# Fitting an antibody to the strands and loops of CcmA

How can an antibody grip a surface where acidic side chains, glycine-rich loops and exposed hydrophobic groups lie side by side? Burying a charge costs solvation energy, a glycine offers only backbone, and a hydrophobe needs a partner of matching shape. That was the problem posed by this site on CcmA, a cell shape determination protein from Micrococcales.

The target sequence, possibly a single domain: MDTAAPSTISDQTILTGETSGTVTVLDGGTLVIDGSHDGTVVLEGGGALFVRGVLNGALEVGSLSTATISGDVSGKIDIRIAGTIVVEGEGRVAGPVANYGSFTNRGLRSGPVVGREPDDQDGAVNAEPVHPGIYNYTLPPRG

The starting antibody Fv: VH: EVQLVESGGGLVQPGGSLRLSCAASGYTSDSRVTHWVRQAPGKGLEWVARVILDNGDASYNQKFKGRFTLSVDNSKNTAYLQMNSLRAEDTAVYYCARRILAWWGQGTLVTVSS VL: DIQMTQSPSSLSASVGDRVTITCRSSQSLDPEILAGSFHWYQQKPGKAPKLLIYTASNLQSGVPSRFSGSGSGTDFTLTISSLQPEDFATYFCSQNFNGLLTFGQGTKVEIK

Predicted structure:
């Protein structure tokens, strides 16, 4: 049973359980995904996202906004100029990436990248394509 | 390039009212939160309030709640700060700012004096 | 209820000096969430403030690389590695979280 998430966030909002819908995070807002969210997340300048659970959907990281991924993101990721994403050591992202900001990877990424190359740090994984231009976007279940 | 222009400042007597405006020009569709920040002469920065242009939701520094009210005219990309029951200690330059205060106006001076 | 304790209130320094300004947040949050709400500003006399560093450590476009920011727990630091004449200004930290914004008291950096 999916619960509709708020469409805009200007405070701290923590999503638990199964949620859906497009969420826009504004200046001063913080979204924490502890459960499983189906839908697009858009970060405007000053918005912050923490994915500890699962995001199934697109992620837009706007200028002067930040996303920190310690769980799973499956979907396309668009990082605008001065947008910042960090995939932590347990974090995994699967999908195509347009990176015009900053993408630091300490965990796992799988998918093609246009724009700036991610900074894959010590121990990070950039998964090989299954065939030229074809990536596995299915993340293995945890634990 | 986005420009923010404050207006409506001036000289007012104690107990009076003023309405400040913050108009934005340029493309701003991804910048929907407008802050008001003031600075008394020789003092630091003091956050007054912020408003979400889409729906007019506002958050206030509790110091000013009840005397100051924010409103919006989204069709003009303009936020308003209504200041009532003004006191001498409200004398300051009032700035508007957006995008985690990366964009600032030039400020408008409010002087509260007999 | 956020208090920002910024120190020092003022300092005197010479061109070329390394300058360190600190802010402490009273807020009890996950350190990474707290850092994401934390920003630094520079203000010169008669001018609007200018964003220097956002989210504790990210340099705003056009800010010289001699500026850097870092955080540890609730303590945040702005460092100027080699002070230049144009850096004599007042510096403010801020926390922008949960619809509320608070500034530190400011640090005036003056010529010695």
């Amino acid at each position: 049973m999916d619960t509709a998430a708020p469409s805009t966030i200007s405070d701290q909002t923590i999503l638990t359980g199964e949620t859906s819908g497009t969420v826009t995070v504004l200046d001063g807002g913080t979204l924490v995904i502890d459960g499983s969210h189906d839908g697009t997340v858009v970060l405007e300048g000053g918005g912050a996202l923490f994915v500890r659970g699962v995001l199934n959907g697109a992620l837009e990281v706007g200028s002067l906004s930040t996303a920190t991924i310690s769980g799973d993101v499956s979907g396309k990721i668009d990082i605008r100029i001065a947008g910042t994403i960090v995939v932590e050591g347990e974090g995994r992202v699967a999908g195509p990436v347009a990176n015009y900001g900053s993408f630091t990877n300490r965990g796992l990424r799988s998918g093609p990248v246009v724009g700036r190359e991610p900074d894959d740090q010590d121990g990070a994984v950039n998964a090989e394509p299954v065939h030229p231009g074809i990536y596995n976007y299915t993340l293995p279940p945890r634990g | 390039e986005v420009q923010l222009v404050e207006s409506g400042g001036g000289l007012v007597q104690p107990g009076g009212s003023l309405r400040l405006s913050c108009a934005a020009s340029g493309y701003t569709s991804d910048s929907r939160v407008t802050h008001w920040v003031r600075q008394a002469p020789g003092k630091g920065l003091e956050w007054v309030a912020r408003v979400i242009l889409d729906n007019g939701d506002a958050s206030y520094n509790q110091k000013f709640k009840g005397r100051f009210t924010l409103s919006v005219d989204n069709s003009k990309n303009t936020a308003y700060l209504q200041m009532n029951s003004l006191r001498a200690e409200d004398t300051a330059v009032y700035y508007c700012a957006r995008r985690i205060l990366a964009w600032w106006g030039q400020g408008t001076l409010v002087t509260v004096s007999s | 209820d956020i208090q920002m304790t910024q120190s020092p209130s003022s300092l005197s320094a010479s061109v070329g000096d390394r300058v360190t300004i600190t802010c402490r947040s009273s807020q009890s949050l996950d350190p990474e969430i707290l850092a994401g709400s934390f920003h630094w500003y520079q203000q010169k006399p008669g001018k609007a403030p200018k964003l220097l560093i956002y989210t504790a450590s990210n340099l705003q476009s056009g800010v010289p690389s001699r500026f850097s920011g870092s955080g540890s727990g609730t303590d945040f630091t702005l460092t100027i590695s080699s002070l230049q004449p144009e850096d004599f200004a007042t510096y403010f930290c801020s926390q922008n979280f949960n619809g509320l914004l608070t500034f530190g008291q400011g640090t005036k950096v003056e010529i010695k």

All structures were predicted, and all effects on binding were computed from them rather than measured. Each step was compared with the parent sequence, the best design up to that point. Numbering ran sequentially along each chain. Antibody residues are marked VH or VL, and unmarked residues are the target's.

## 1. VL p.Gln60Glu

For predicted binding, VL p.Gln60Glu left the antibody on par with the parent sequence. This CDR-L2 position only grazed Leu64, whether amide or acid, so the new charge probably had little to act on. The parent stayed.

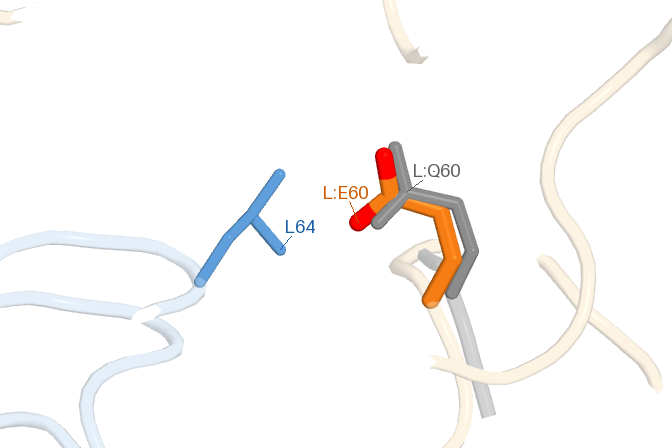
VL p.Gln60Glu beside Leu64, with the old side chain gray, the new one orange and target residues blue. Dashes in these pictures mark polar contacts in a single prediction; the text counts only contacts that most of the models share.

## 2. VH p.His35Lys / VL p.Asn58Gln

Here we examined VH p.His35Lys / VL p.Asn58Gln, and modelled binding was essentially unaffected. In CDR-H1, VH Lys35 turned a hydrogen bond with Asp27 into a salt bridge, while VL 58 still just brushed Thr84. Desolvating the charges may have offset their attraction. Neither replacement was kept.

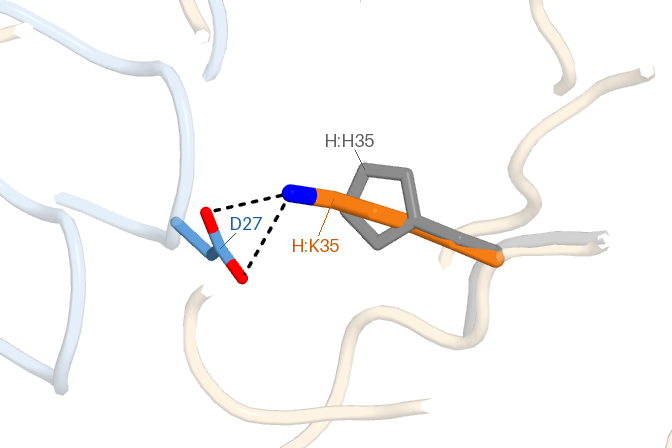
VH p.His35Lys with Asp27.

## 3. VH p.Arg50Lys / p.Ile100Val

The VH p.Arg50Lys / p.Ile100Val variant was predicted to associate less readily than the parent, and was dropped. VH Lys50 still hydrogen-bonded to Ser10, through that residue's backbone. VH Val100 preserved the isoleucine's contacts and added Gly45. The visible loss lay elsewhere, as VL Asn98 let go of Asp11, Gln12 and Gly28.

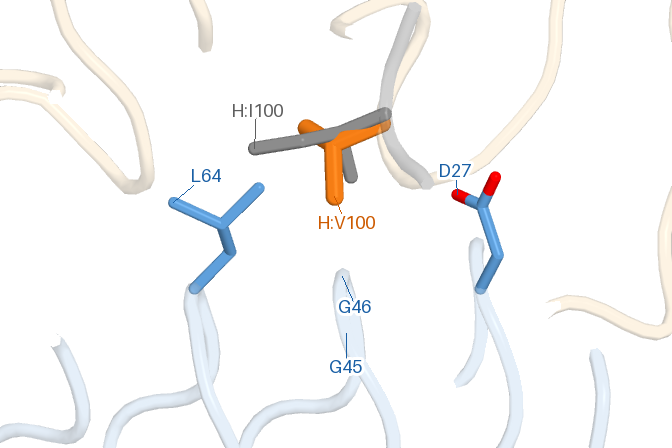
VH p.Ile100Val among Asp27, Gly45, Gly46 and Leu64.

## 4. VH p.Arg99Trp

VH p.Arg99Trp seemed to diminish predicted affinity and was set aside. The CDR-H3 arginine had hydrogen-bonded to Ser63 and rested on Leu64. Tryptophan lay against both, and against Gly45, without the bond. Its rigid bulk may have suited these loops poorly.

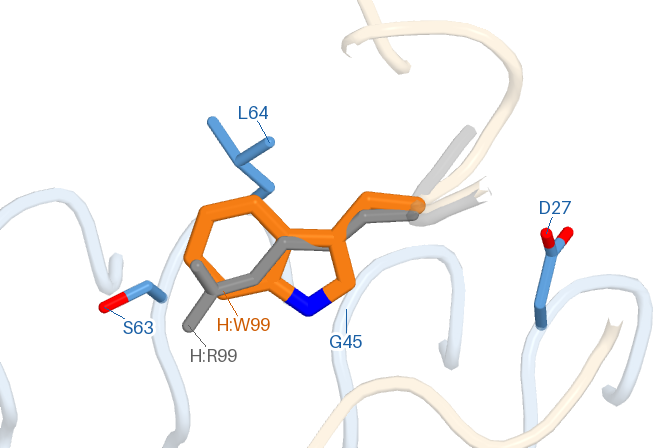
VH p.Arg99Trp near Gly45, Ser63 and Leu64.

## 5. VH p.Ser31Tyr

Let's talk about VH p.Ser31Tyr. It hurt computed binding, so the parent stood. The CDR-H1 serine had hardly reached Glu44, whereas tyrosine settled against Gly45. That added contact did not explain the decline.

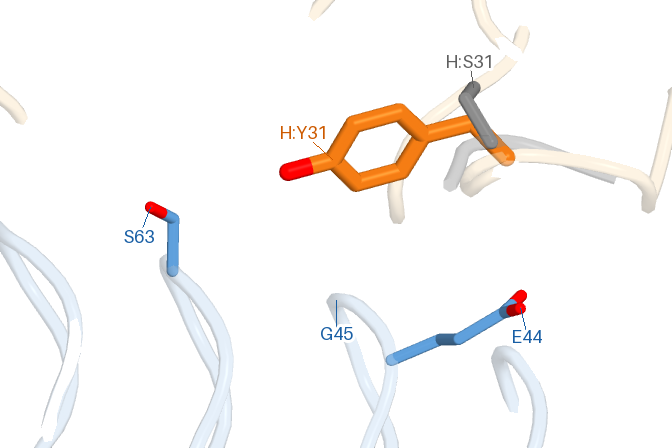
VH p.Ser31Tyr near Glu44, Gly45 and Ser63.

## 6. VH p.Ile100Tyr / VL p.Thr55Gln

After VH p.Ile100Tyr / VL p.Thr55Gln, predicted binding deteriorated sharply, and the pair was rejected. No reliable complex emerged. VH Ile100 had nestled against Gly46 and Leu64, its backbone bonded to Asp27, while VL Thr55 had skimmed Thr66. Crowding by the ring was plausible, but either replacement could have contributed.

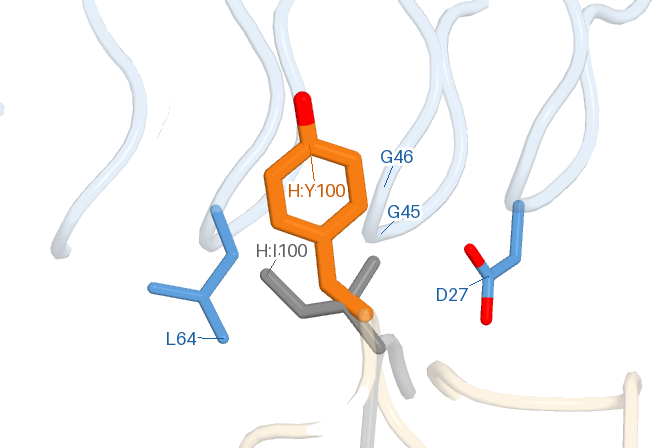
VH p.Ile100Tyr with Asp27, Gly45, Gly46 and Leu64.

## 7. VH p.Arg50Asp / VL p.Asn98Leu

VH p.Arg50Asp / VL p.Asn98Leu made the antibody far inferior to the parent in predicted binding, with no trustworthy pose, and was discarded. VH Arg50 had hydrogen-bonded to Ser10, and VL Asn98 to the Gln12 backbone. Leucine has no polar side chain, and aspartate may have been unwelcome near this acidic surface, but their effects could not be separated.

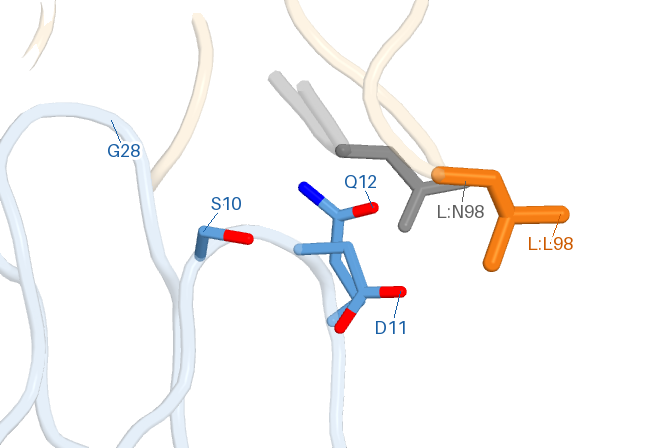
VL p.Asn98Leu with Ser10, Asp11, Gln12 and Gly28.

## 8. VH p.Ile100Val

Next we examined VH p.Ile100Val alone. Modelled binding was about unchanged, and the parent remained. Valine held the backbone bond to Asp27 and the Leu64 contact, trading Gly46 for Gly45. The loss in step 3 therefore probably came from VH Lys50, alone or in combination with valine.

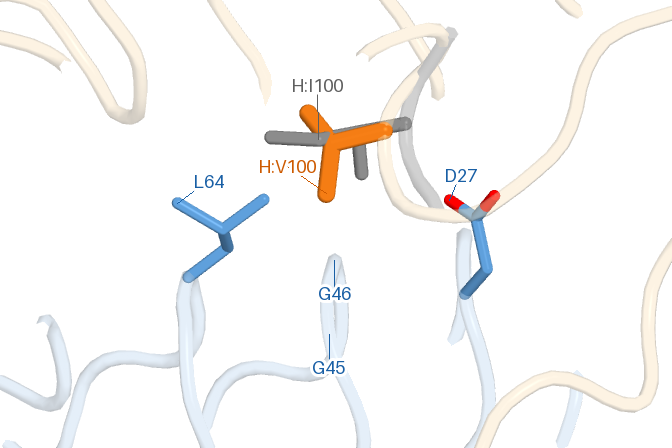
VH p.Ile100Val beside Asp27, Gly45, Gly46 and Leu64.

## 9. VH p.Val33His / VL p.Glu32Asn

The VH p.Val33His / VL p.Glu32Asn variant was predicted to associate far less readily and was abandoned. It could not be placed with confidence. VH Val33 had sat against Leu26 and Asp27, and VL Glu32 against Phe50. A larger, polar histidine might have disrupted the valine's fit, though neither replacement was tested alone.

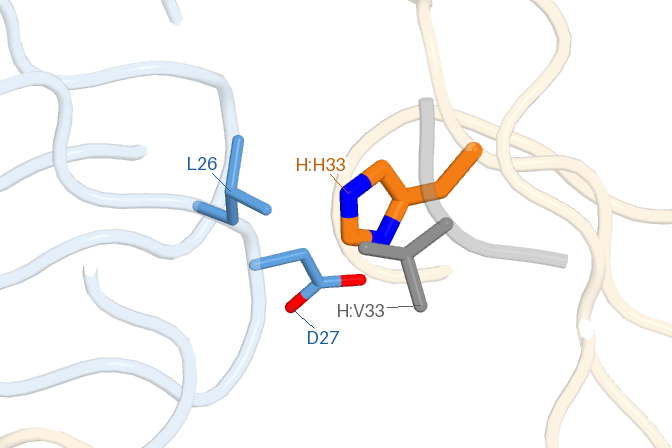
VH p.Val33His with Leu26 and Asp27.

## 10. VH p.Ile100Trp

VH p.Ile100Trp appeared to cut predicted affinity severely and was not retained. The model found no dependable binding arrangement, and this time a single replacement was responsible. The space by Gly46 and Leu64, which accepted isoleucine or valine, was probably too tight for an indole.

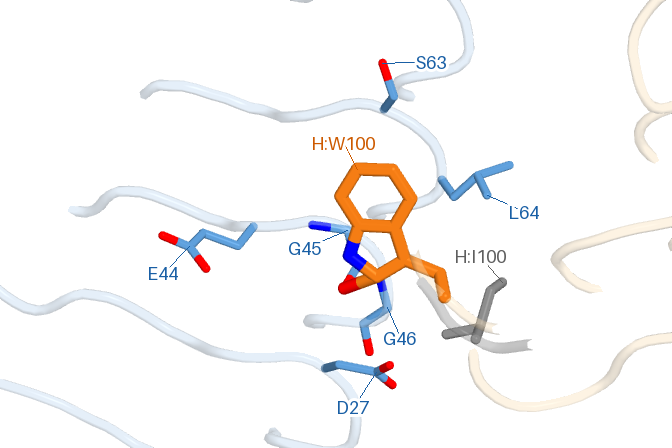
VH p.Ile100Trp near Asp27, Gly45, Gly46 and Leu64.

## 11. VL p.Gly36Ser

Let's turn to VL p.Gly36Ser. It helped computed binding and entered the parent sequence. The CDR-L1 glycine had made no lasting target contact, whereas serine leaned on Phe50. It presumably filled a small gap beside that ring, and may also have steadied the loop.

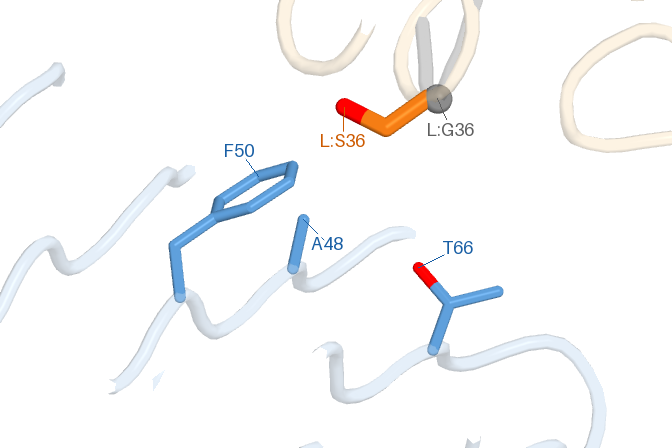
VL p.Gly36Ser near Ala48, Phe50 and Thr66.

## 12. VH p.Arg99Asp / VL p.Tyr54His

After VH p.Arg99Asp / VL p.Tyr54His, predicted binding remained comparable, and neither was adopted. VH Asp99 lost the Ser63 bond and only grazed Asp27 and Leu64. In the framework, VL His54 stayed against Leu64 but lacked tyrosine's bond to the Ala82 backbone. Both hydrogen bonds thus looked dispensable.

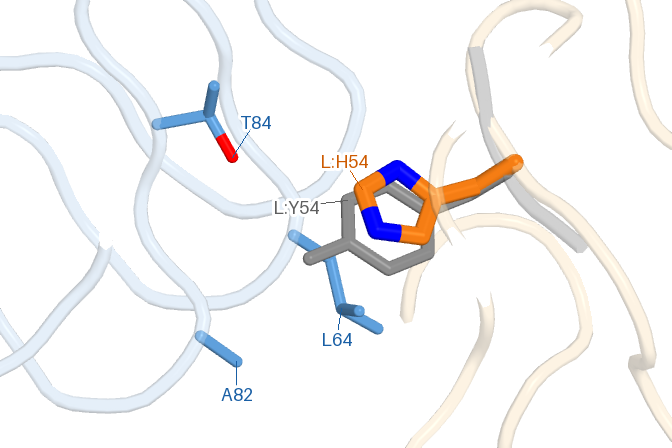
VL p.Tyr54His with Leu64, Ala82 and Thr84.

## 13. VH p.Arg32His / VL p.Glu32Met

In modelled binding, VH p.Arg32His / VL p.Glu32Met was on par with the parent, which stayed. VH His32 replaced a salt bridge to Glu44 with a hydrogen bond and lost touch with Leu26. VL Met32 removed a like charge near Glu88 and moved from Phe50 onto Thr68 and Glu88. Gains and losses may have cancelled.

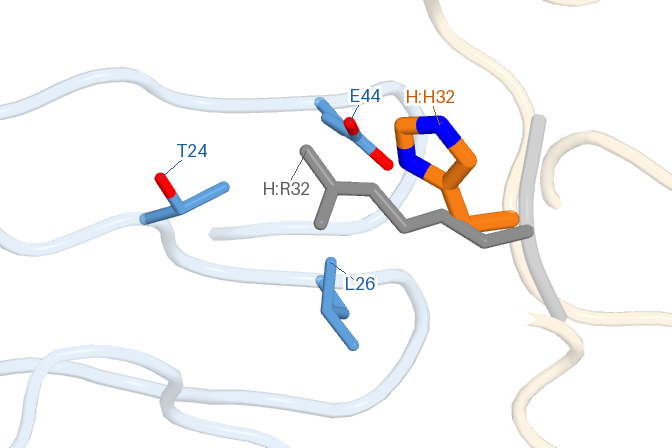
VH p.Arg32His with Thr24, Leu26 and Glu44.

## 14. VH p.Arg99Leu / p.Ile100Leu

Here we examined VH p.Arg99Leu / p.Ile100Leu. Predicted binding was enhanced, and both joined the parent sequence. VH Leu99 gave up the Ser63 bond, rested on Gly45 and Leu64, and added a backbone bond to Asp27. VH Leu100 kept its own Asp27 bond and Gly46, but left Leu64.

CDR-H1 engaged as well: VH Ser31 hydrogen-bonded to Asp27, and VH Asp30 paired backbones with Gly45. These gains apparently outweighed the lost bonds from VH His35 to Asp27 and VL Tyr54 to Ala82, and the lost VL Thr55 contact with Thr66. Neither leucine could be credited alone.

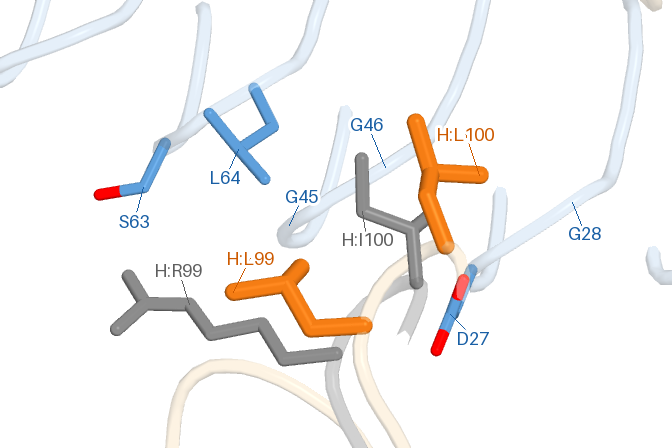
VH p.Arg99Leu / p.Ile100Leu among Asp27, Gly45, Gly46, Ser63 and Leu64.

## 15. VH p.Leu100Tyr

The VH p.Leu100Tyr variant was predicted to associate far less readily, so leucine stayed. Tyrosine kept the backbone bond to Asp27 and added Gly45 and Leu64 contacts, while VH Arg32 and VH His35 regained contacts of their own. However, VH Ser31 and VH Leu99 lost their bonds to Asp27. As with tryptophan, the ring was probably too bulky for a close fit.

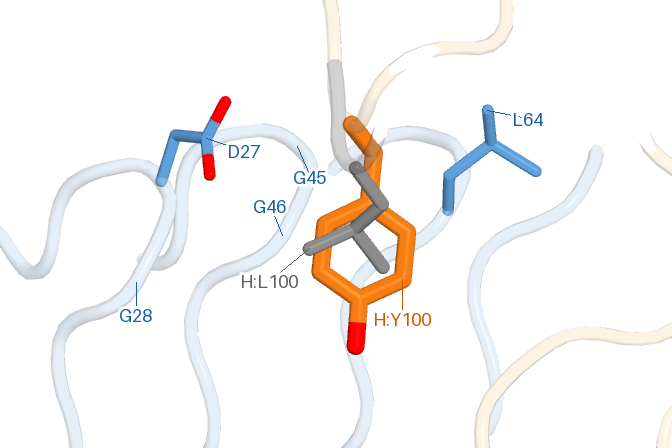
VH p.Leu100Tyr with Asp27, Gly45, Gly46 and Leu64.

## 16. VH p.Asp30Glu / VL p.Leu29Glu

VH p.Asp30Glu / VL p.Leu29Glu seemed to leave predicted affinity intact and was not carried forward. The longer VH Glu30 kept the backbone pairing with Gly45 and reached Ser63 with a hydrogen bond, perhaps too exposed to count. VL 29 had no stable target contact before or after.

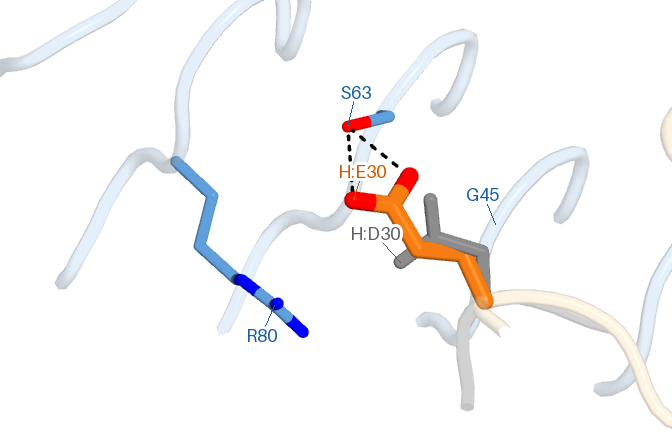
VH p.Asp30Glu near Gly45, Ser63 and Arg80.

## 17. VL p.Asp30Gln

Let's consider VL p.Asp30Gln. It made little difference to computed binding, and the parent stood. A CDR-L1 salt bridge with Arg52 became a neutral hydrogen bond, suggesting that a polar partner sufficed there.

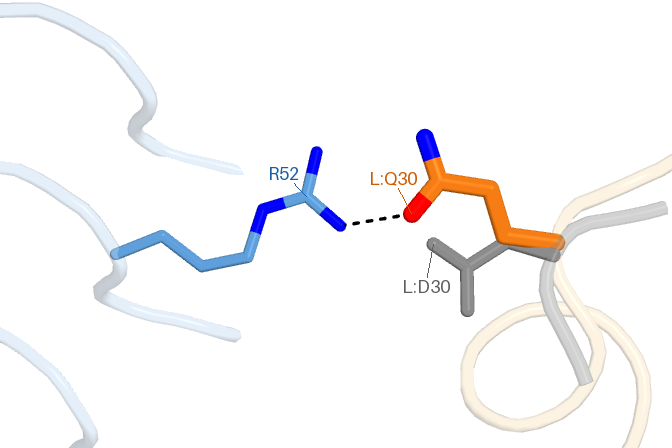
VL p.Asp30Gln with Arg52.

## What this target wanted

The best design carried VH p.Arg99Leu / p.Ile100Leu and VL p.Gly36Ser. Its modelled interface was confident, and its predicted binding far exceeded that of the start.

Its sequence: VH: EVQLVESGGGLVQPGGSLRLSCAASGYTSDSRVTHWVRQAPGKGLEWVARVILDNGDASYNQKFKGRFTLSVDNSKNTAYLQMNSLRAEDTAVYYCARLLLAWWGQGTLVTVSS VL: DIQMTQSPSSLSASVGDRVTITCRSSQSLDPEILASSFHWYQQKPGKAPKLLIYTASNLQSGVPSRFSGSGSGTDFTLTISSLQPEDFATYFCSQNFNGLLTFGQGTKVEIK

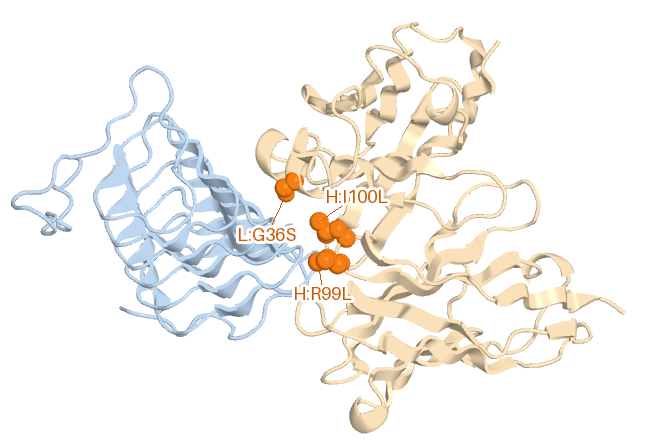
The final complex, with the target pale blue, the antibody pale orange and side chains that differ from the start as orange spheres.

The predictions favored an interface centered on Asp27, held by the backbones of VH 99 and VH 100 and by a small polar serine at VH 31. Leucines at VH 99 and VH 100 suited the Gly45, Gly46 and Leu64 surface, with aliphatic VH Val33 and VH Ile52 against Asp27 and Leu26, respectively. A second patch formed around Phe50, where serine was preferred to glycine at VL 36, alongside VL Glu32 and VL Ile33.

Around these patches, VL Tyr54 covered Leu64, and VL Phe97 and VL Asn98 held Gln12. Glu44 and Arg52 accepted either salt bridges or hydrogen bonds from VH 32 and VL 30, respectively. Variants altering VH Val33, VH Arg50 or VL Asn98 fared worse, though only ever as paired replacements. Above all, the predictions favored avoiding large aromatics at VH 31, VH 99 and especially VH 100.